Variants of a minibinder against a DinB family protein

The starting design is a 68-residue minibinder that rests mainly on loops of its target, a DinB family protein from an Anaerolineae bacterium.

Target sequence: MRMREISNLNLSQVVALLRVTPQTLRRHLSPLDAAILNWHPRPHERSINEIVIHLIESDQHAFANPIHQMLAHDLPELEGWDVHDSNFDLYDADRDILELLAELEVMRHEYATMISGLRPGQLARSGFHPAVGEVQVVDYIYEWVYHDSKHIKQIMYLIQISVWPKMGNLRHFVPPG

Starting design: GLKFKNPGLEFLAESLEELIERNKSLPEEQGMKILRVYLKHEGYRLTKEEIKDIYEAFRKAFREAKKQ

In silico complex, binder last:
């Protein structure tokens, strides 16, 4: 079943959202201590720190790299960010959250600035994704915001479950998550 | 449906079943490529053994879904 039709975000709105993700995360995460930031809800689920590390890694490998390839080459075969096992291993979560957020802020400023300067012809440049076929630069830019939102929700979920045990009888109408 | 050797992987069942349903018209090997990208985008903490378990379970379920 289709969702009701809504006005979609435009490119300038998408770029603005990409630019503000690090500040959004800084405001929520900077007051939290390491016990919360490094907690894993289940063995296979990332902690808040690991999610931020994942955003740093994906910015470079899942989004910026294929975009740069399509800007530099005509119809390139894009490198997949699907290398075996080493990309599924636990990141070093001992890193300080403020250092991680500063790294993300620098990267996002650079990438959002680059994207905002792209001409329509550059946005329409294509490449071949190993899993899904032909894609455009603009497709990656929109998926980048989708990916951000997914992981912001994941971080918000971790915050929700970290407070739920303290909610007393209010837990009767609010599930643990 | 999806049958994992490791019951600790059952948390993936619903999302992977949906991924199969959306892509079952594609060739199996393209379905496997989509799975790899999906797992990387999700960023799960998975061992090499768990990855093999997921791939085997997904491939079997993908083949079964194509028979419908």
């Amino acid at each position: 079943m289709r969702m009701r039709e809504i006005s979609n975000l435009n490119l300038s709105q998408v770029v603005a959202l990409l630019r503000v993700t690090p500040q959004t995360l800084r405001r929520h995460l900077s007051p939290l201590d390491a016990a919360i930031l490094n907690w894993h809800p289940r063995p296979h689920e990332r902690s808040i720190n690991e999610i931020v590390i994942h955003l740093i890694e994906s910015d470079q490998h899942a989004f910026a790299n294929p975009i740069h390839q399509m800007l530099a080459h005509d119809l390139p075969e894009l490198e997949g960010w699907d290398v075996h096992d080493s990309n599924f291993d636990l990141y070093d979560a001992d890193r300080d959250i403020l250092e991680l957020l500063a790294e993300l802020e620098v990267m996002r400023h650079e990438y959002a600035t680059m994207i905002s300067g792209l001409r329509p012809g550059q946005l329409a440049r294509s490449g071949f994704h190993p899993a899904v076929g032909e894609v455009q630069v603009v497709d990656y830019i929109y998926e980048w915001v989708y990916h951000d939102s997914k992981h912001i929700k994941q971080i918000m979920y971790l915050i929700q479950i970290s407070v739920w045990p303290k909610m007393g009888n209010l837990r009767h109408f609010v599930p643990p998550g | 449906g999806l049958k994992f050797k490791n019951p600790g992987l059952e948390f993936l069942a619903e999302s992977l079943e949906e991924l199969i349903e959306r892509n079952k018209s594609l060739p199996e090997e393209q379905g496997m490529k989509i799975l790899r990208v999906y797992l990387k985008h999700e960023g799960y903490r998975l061992t090499k053994e768990e990855i093999k378990d997921i791939y085997e379970a997904f491939r079997k379920a993908f083949r079964e879904a194509k028979k419908q």

Every binding outcome is a prediction from a modelled interface, so neither structures nor outcomes are measured.

In the binder's second helix, Q30, K33 and I34 meet target A131, K40 lies against target W81, H41 reaches target E143, H147 and H151, and E42 pairs with target K150. In the following loop, binder R45 forms a salt bridge with target E50, and binder L46 shares a backbone hydrogen bond with target F88. Binder L9 and F11 from the first helix and the binder's own E50 from the third gather around target H44.

L9D is predicted to destabilize the complex. The leucine rests against target H44, whereas the aspartate mutant cannot be placed on the target with confidence. A short, charged side chain is probably a poor substitute for a nonpolar surface beside this ring. The starting design is retained.

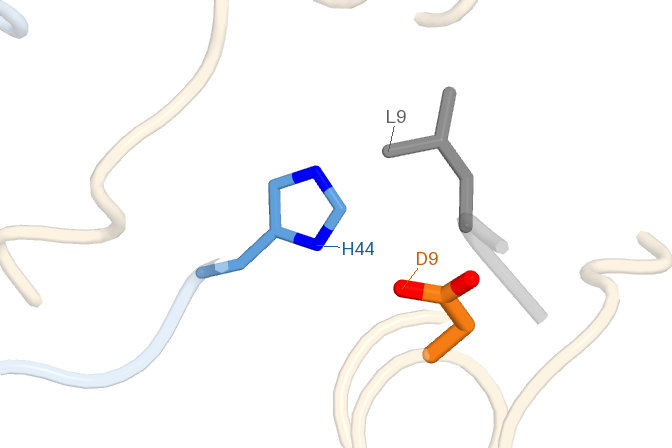
L9D overlaid on the earlier design's pose near target H44, with the old side chain gray, the new one orange and target residues blue. Only one of the repeated predictions is pictured each time, with dashes for its possible hydrogen bonds; some don't hold up in repeat predictions, and the text doesn't count them.

K40A/H41M gives stronger predicted binding than the starting design. Binder A40 touches target W81 and D82, without the lysine's hydrogen bond to the target N87 backbone. Binder M41 trades a hydrogen bond to target E143 for packing among target A62, F63, W81 and H147, a largely nonpolar and aromatic group that should suit methionine. Elsewhere, binder R36 gains a salt bridge to target D82, while binder L39 and I51 leave target F88. This comparison cannot divide the credit, and both mutations are carried forward.

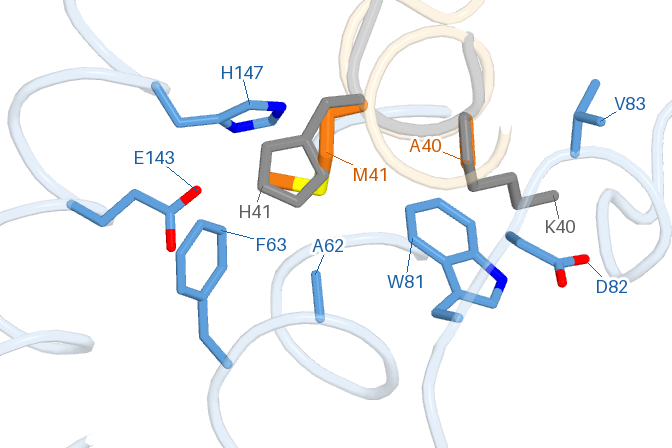
K40A/H41M among target A62, F63, W81, D82, V83, E143 and H147.

With I34Y, the best design so far is expected to remain much the better binder. The isoleucine sits against target V132, and the tyrosine mutant has no reliable placement. The large aromatic ring may not fit where the second helix meets this part of the target.

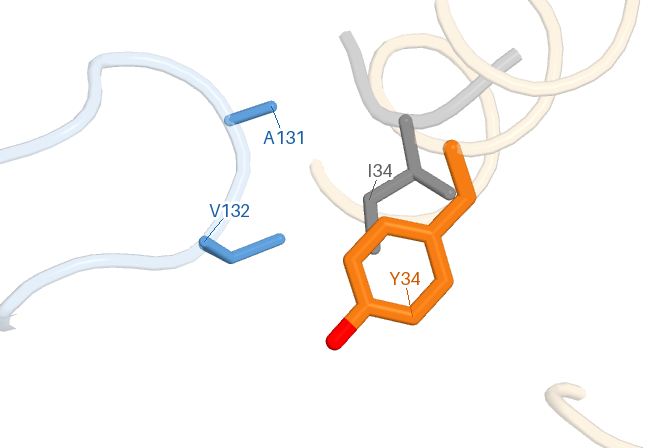
I34Y beside target A131 and V132.

R36E/E42L seems to hurt modelled binding badly, and no dependable pose emerges. Both mutations remove a salt-bridge partner from the second helix: one puts a negative charge where arginine pairs with target D82, and the other removes the charge facing target K150. Either could account for the loss.

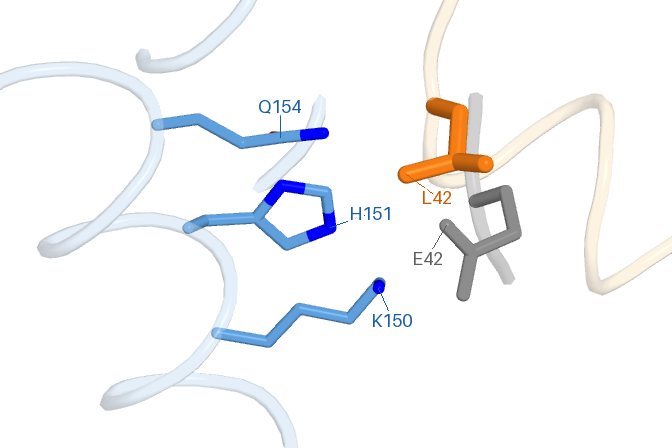
E42L overlaid on the earlier design's pose near target K150, H151 and Q154.

Compared with the best design so far, V37P ranks lower for predicted binding. The valine only grazes target W81, D82, H129 and A131, yet the mutant's position on the target is uncertain. Proline lacks a backbone amide hydrogen and probably distorts the second helix, which carries much of the interface.

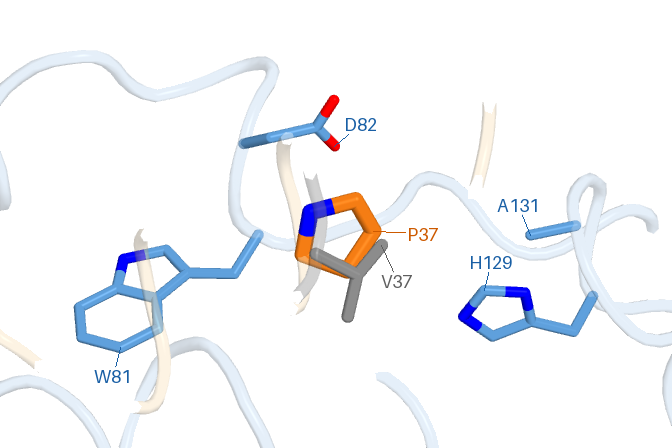
V37P near target W81, D82, H129 and A131.

For E50D, the predicted effect on binding is favorable. The binder's glutamate both touches target H44 and hydrogen-bonds to it, and aspartate keeps the hydrogen bond. The shorter side chain may hold that bond with less loss of freedom, although no new contact explains the gain. The mutation joins K40A/H41M in the best design so far.

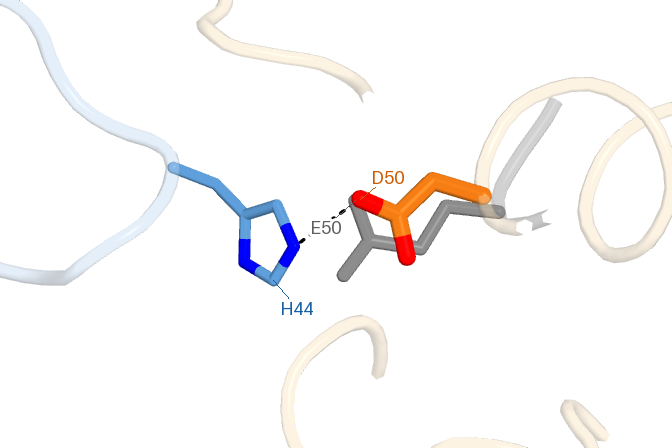
Binder mutation E50D beside target H44.

I34V leaves the predicted stability of the complex about unchanged. Valine makes only glancing contact with target A131 and V132, and binder Q30 loses its hydrogen bond to the target A131 backbone. Neither that bond nor the isoleucine's fuller contact with target V132 appears essential. The design keeps isoleucine.

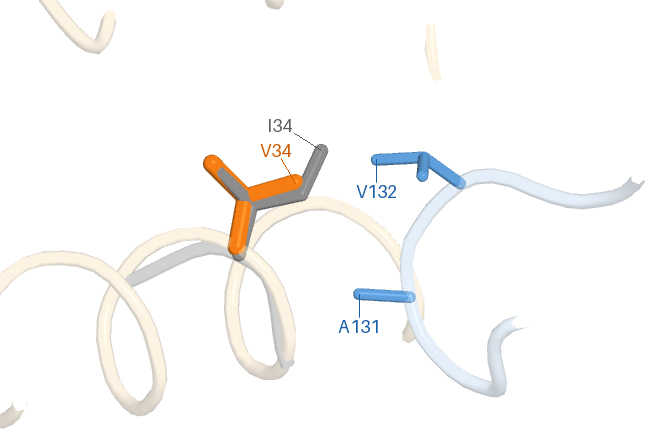
I34V beside target A131 and V132.

N6Q is computed to bind far more weakly than the best design so far. The asparagine, in a loop before the first helix, just brushes target H44, and the glutamine mutant yields no trustworthy pose. So slight a contact does not explain the loss; the asparagine may instead help shape the binder's own loop.

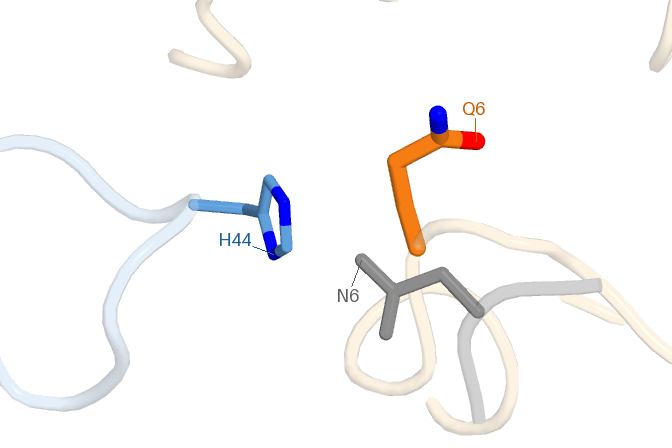
N6Q overlaid on the earlier design's pose near target H44.

With M41Q, the mutant is expected to roughly match the best design so far. Glutamine retains the backbone hydrogen bonds to target H54, H147 and H151, loses the methionine's packing and adds a hydrogen bond to target E143. The polar contact plausibly offsets the nonpolar ones, so this site seems to accept either flexible side chain. Methionine stays.

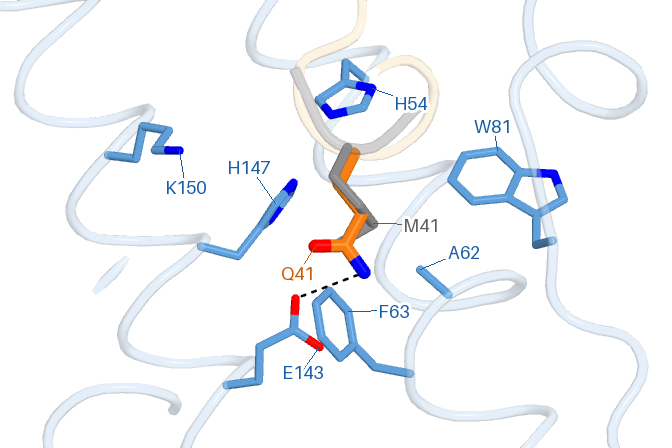
M41Q among target H54, A62, F63, W81, E143, H147 and K150.

R45S seems neutral for modelled binding. The binder's arginine lies along target H40, H44, E45 and R46, hydrogen-bonds to the target P43 backbone and pairs with target E50. Serine keeps only the backbone hydrogen bond with target H44 and contact with target H44 and R46. Relief of the repulsion from target R46 may balance these losses, or the backbone bond may be what matters most. The arginine is retained.

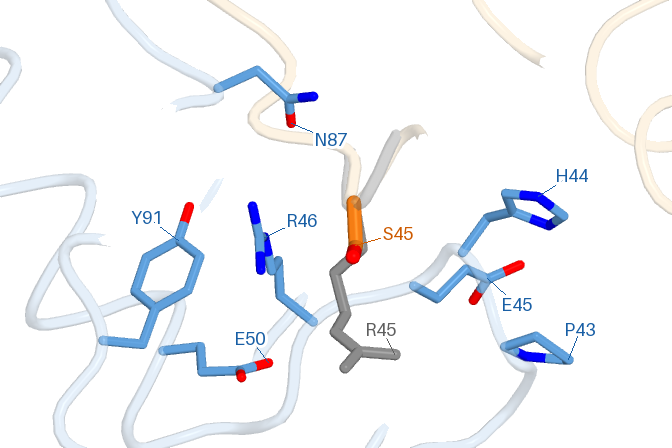
R45S near target P43, H44, E45, R46 and E50.

Set against the best design so far, L12I ranks about equally for predicted binding. Neither side chain at this first-helix position makes lasting contact with the target. The neighboring binder F11 gains contacts with target R42 and E45, to no evident benefit, and the mutation is not kept.

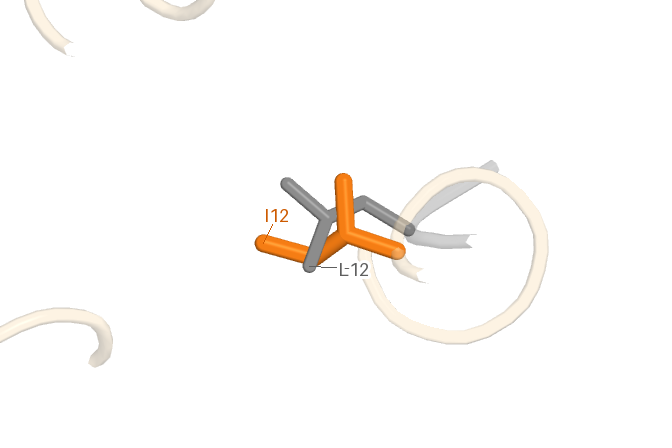
L12I, with no target residue close enough to be drawn.

For K3V, the predicted effect on binding is neutral. This loop position near the binder's amino terminus has no persistent target contact as either lysine or valine, which probably explains why losing the charge matters little. The lysine stays.

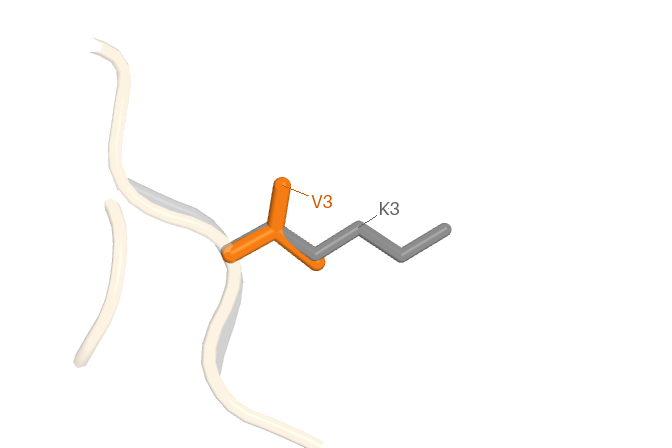
K3V, with no target residue within drawing range.

R36N is predicted to destabilize the complex. Asparagine still hydrogen-bonds to target D82 and the target V83 backbone, but lacks the arginine's salt bridge to the former and its packing against the latter. At target H84, binder Y55 loses a hydrogen bond while binder I51 gains a contact. A long, positive side chain appears to suit the acidic target D82 better, consistent with the R36E/E42L result.

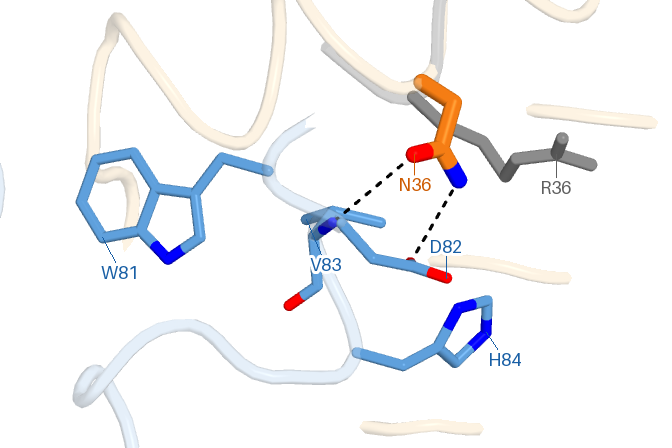
R36N beside target W81, D82, V83 and H84.

F11M/I34L gives much weaker computed binding than the best design so far. Binder F11 normally lies against target H44 and binder I34 against target V132, but the double mutant cannot be positioned reliably. Both replacements are hydrophobic, which suggests that shape matters, whether the flat ring at 11, the branching at 34 or both. Their effects are not separated.

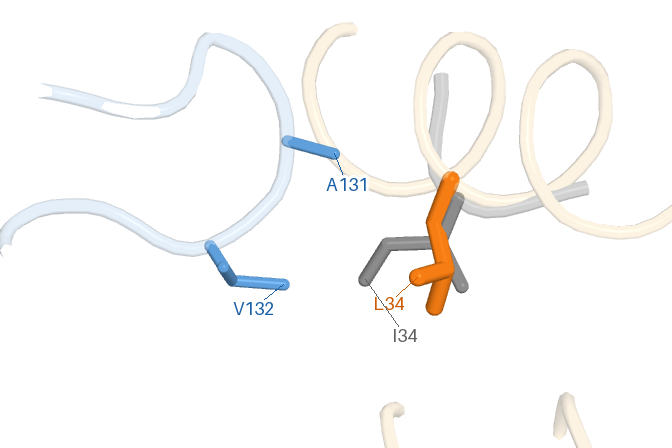
I34L beside target A131 and V132.

With A40K, the mutant is expected to outperform the best design so far. The restored lysine keeps the alanine's contacts with target W81 and D82 and extends to target V83, although binder Y55 loses its hold on target H84. The long aliphatic stem probably covers this loop better, and the positive charge may suit target D82, though no salt bridge is seen. Lysine is carried forward, and the result suggests that H41M supplies the gain in K40A/H41M.

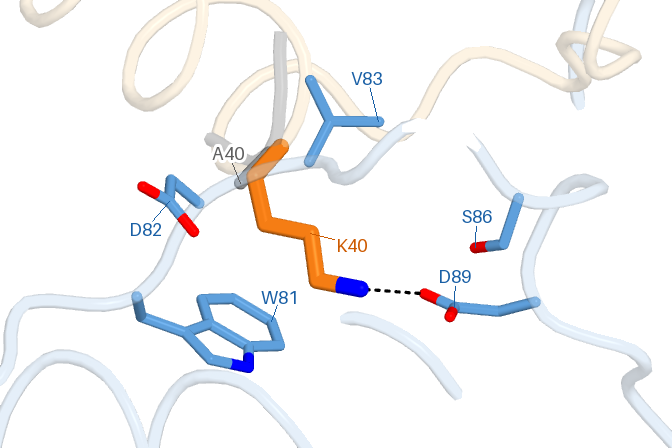
A40K near target W81, D82, V83, S86 and D89.

R45F/T47S seems to hurt modelled binding severely. Binder F45 keeps the backbone bond with target H44 and touches target R46, but loses the arginine's other contacts, including the salt bridge to target E50. Binder S47 gives up the threonine's faint contacts with target S86, N87 and F88. Because R45S is tolerated, the missing salt bridge is unlikely to be the whole cause. A poorly fitting ring or a change in the loop at 47 could be responsible, and neither mutation is kept.

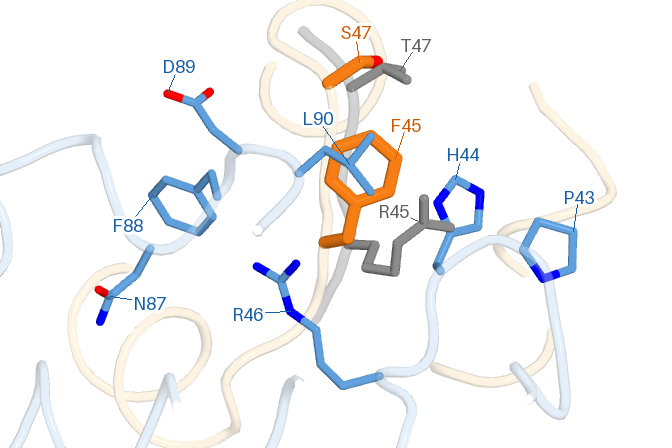
R45F/T47S near target P43, H44, R46, N87, F88, D89 and L90.

Compared with the best design so far, M41H ranks far lower for predicted binding. Histidine keeps the three backbone hydrogen bonds and the contacts with target W81 and H147, and it bonds to target E143, but it no longer reaches target A62 and F63. Glutamine also lacks that packing without a penalty, albeit tested alongside binder A40, so the rigid ring may be the problem more than polarity is. Methionine is retained.

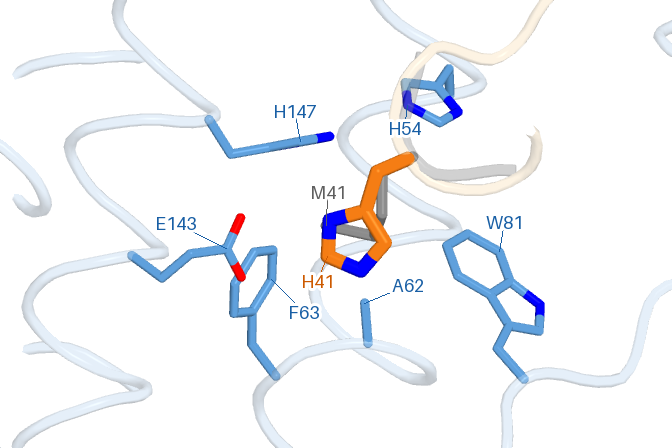
M41H among target H54, A62, F63, W81, E143 and H147.

The best design overall carries H41M/E50D, with position 40 back at its original lysine. It ranks far above the starting design for predicted binding, and its interface is modelled with moderate confidence.

Final design: GLKFKNPGLEFLAESLEELIERNKSLPEEQGMKILRVYLKMEGYRLTKEDIKDIYEAFRKAFREAKKQ

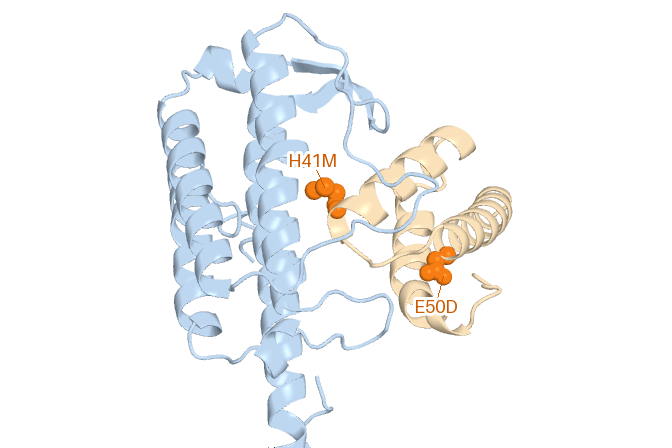
The whole final complex, with the target pale blue, the binder pale orange and the side chains that differ from the start as orange spheres.

The predictions favor a binder anchored by its second helix. Position 41 does best with a flexible, unbranched side chain, either methionine packing among target A62, F63, W81 and H147 or glutamine bonding to target E143. Long, positive residues at binder 36 and 40 suit the target loop from W81 to V83, and a compact isoleucine or valine at binder 34 suits target V132. Around target H44, aspartate is preferred to glutamate at binder 50, and leucine to aspartate at binder 9. The binder loop at 43 to 46 adds backbone hydrogen bonds, with arginine or serine acceptable at 45, while positions 3 and 12 tolerate the substitutions tried.

The predictions disfavor histidine at binder 41, tyrosine at 34, proline at 37, loss of the positive charge at 36 and glutamine in place of N6. They also disfavor R36E/E42L, F11M/I34L and R45F/T47S, so keeping binder F11, E42 and T47 is the cautious choice, although none of those three positions is tested alone.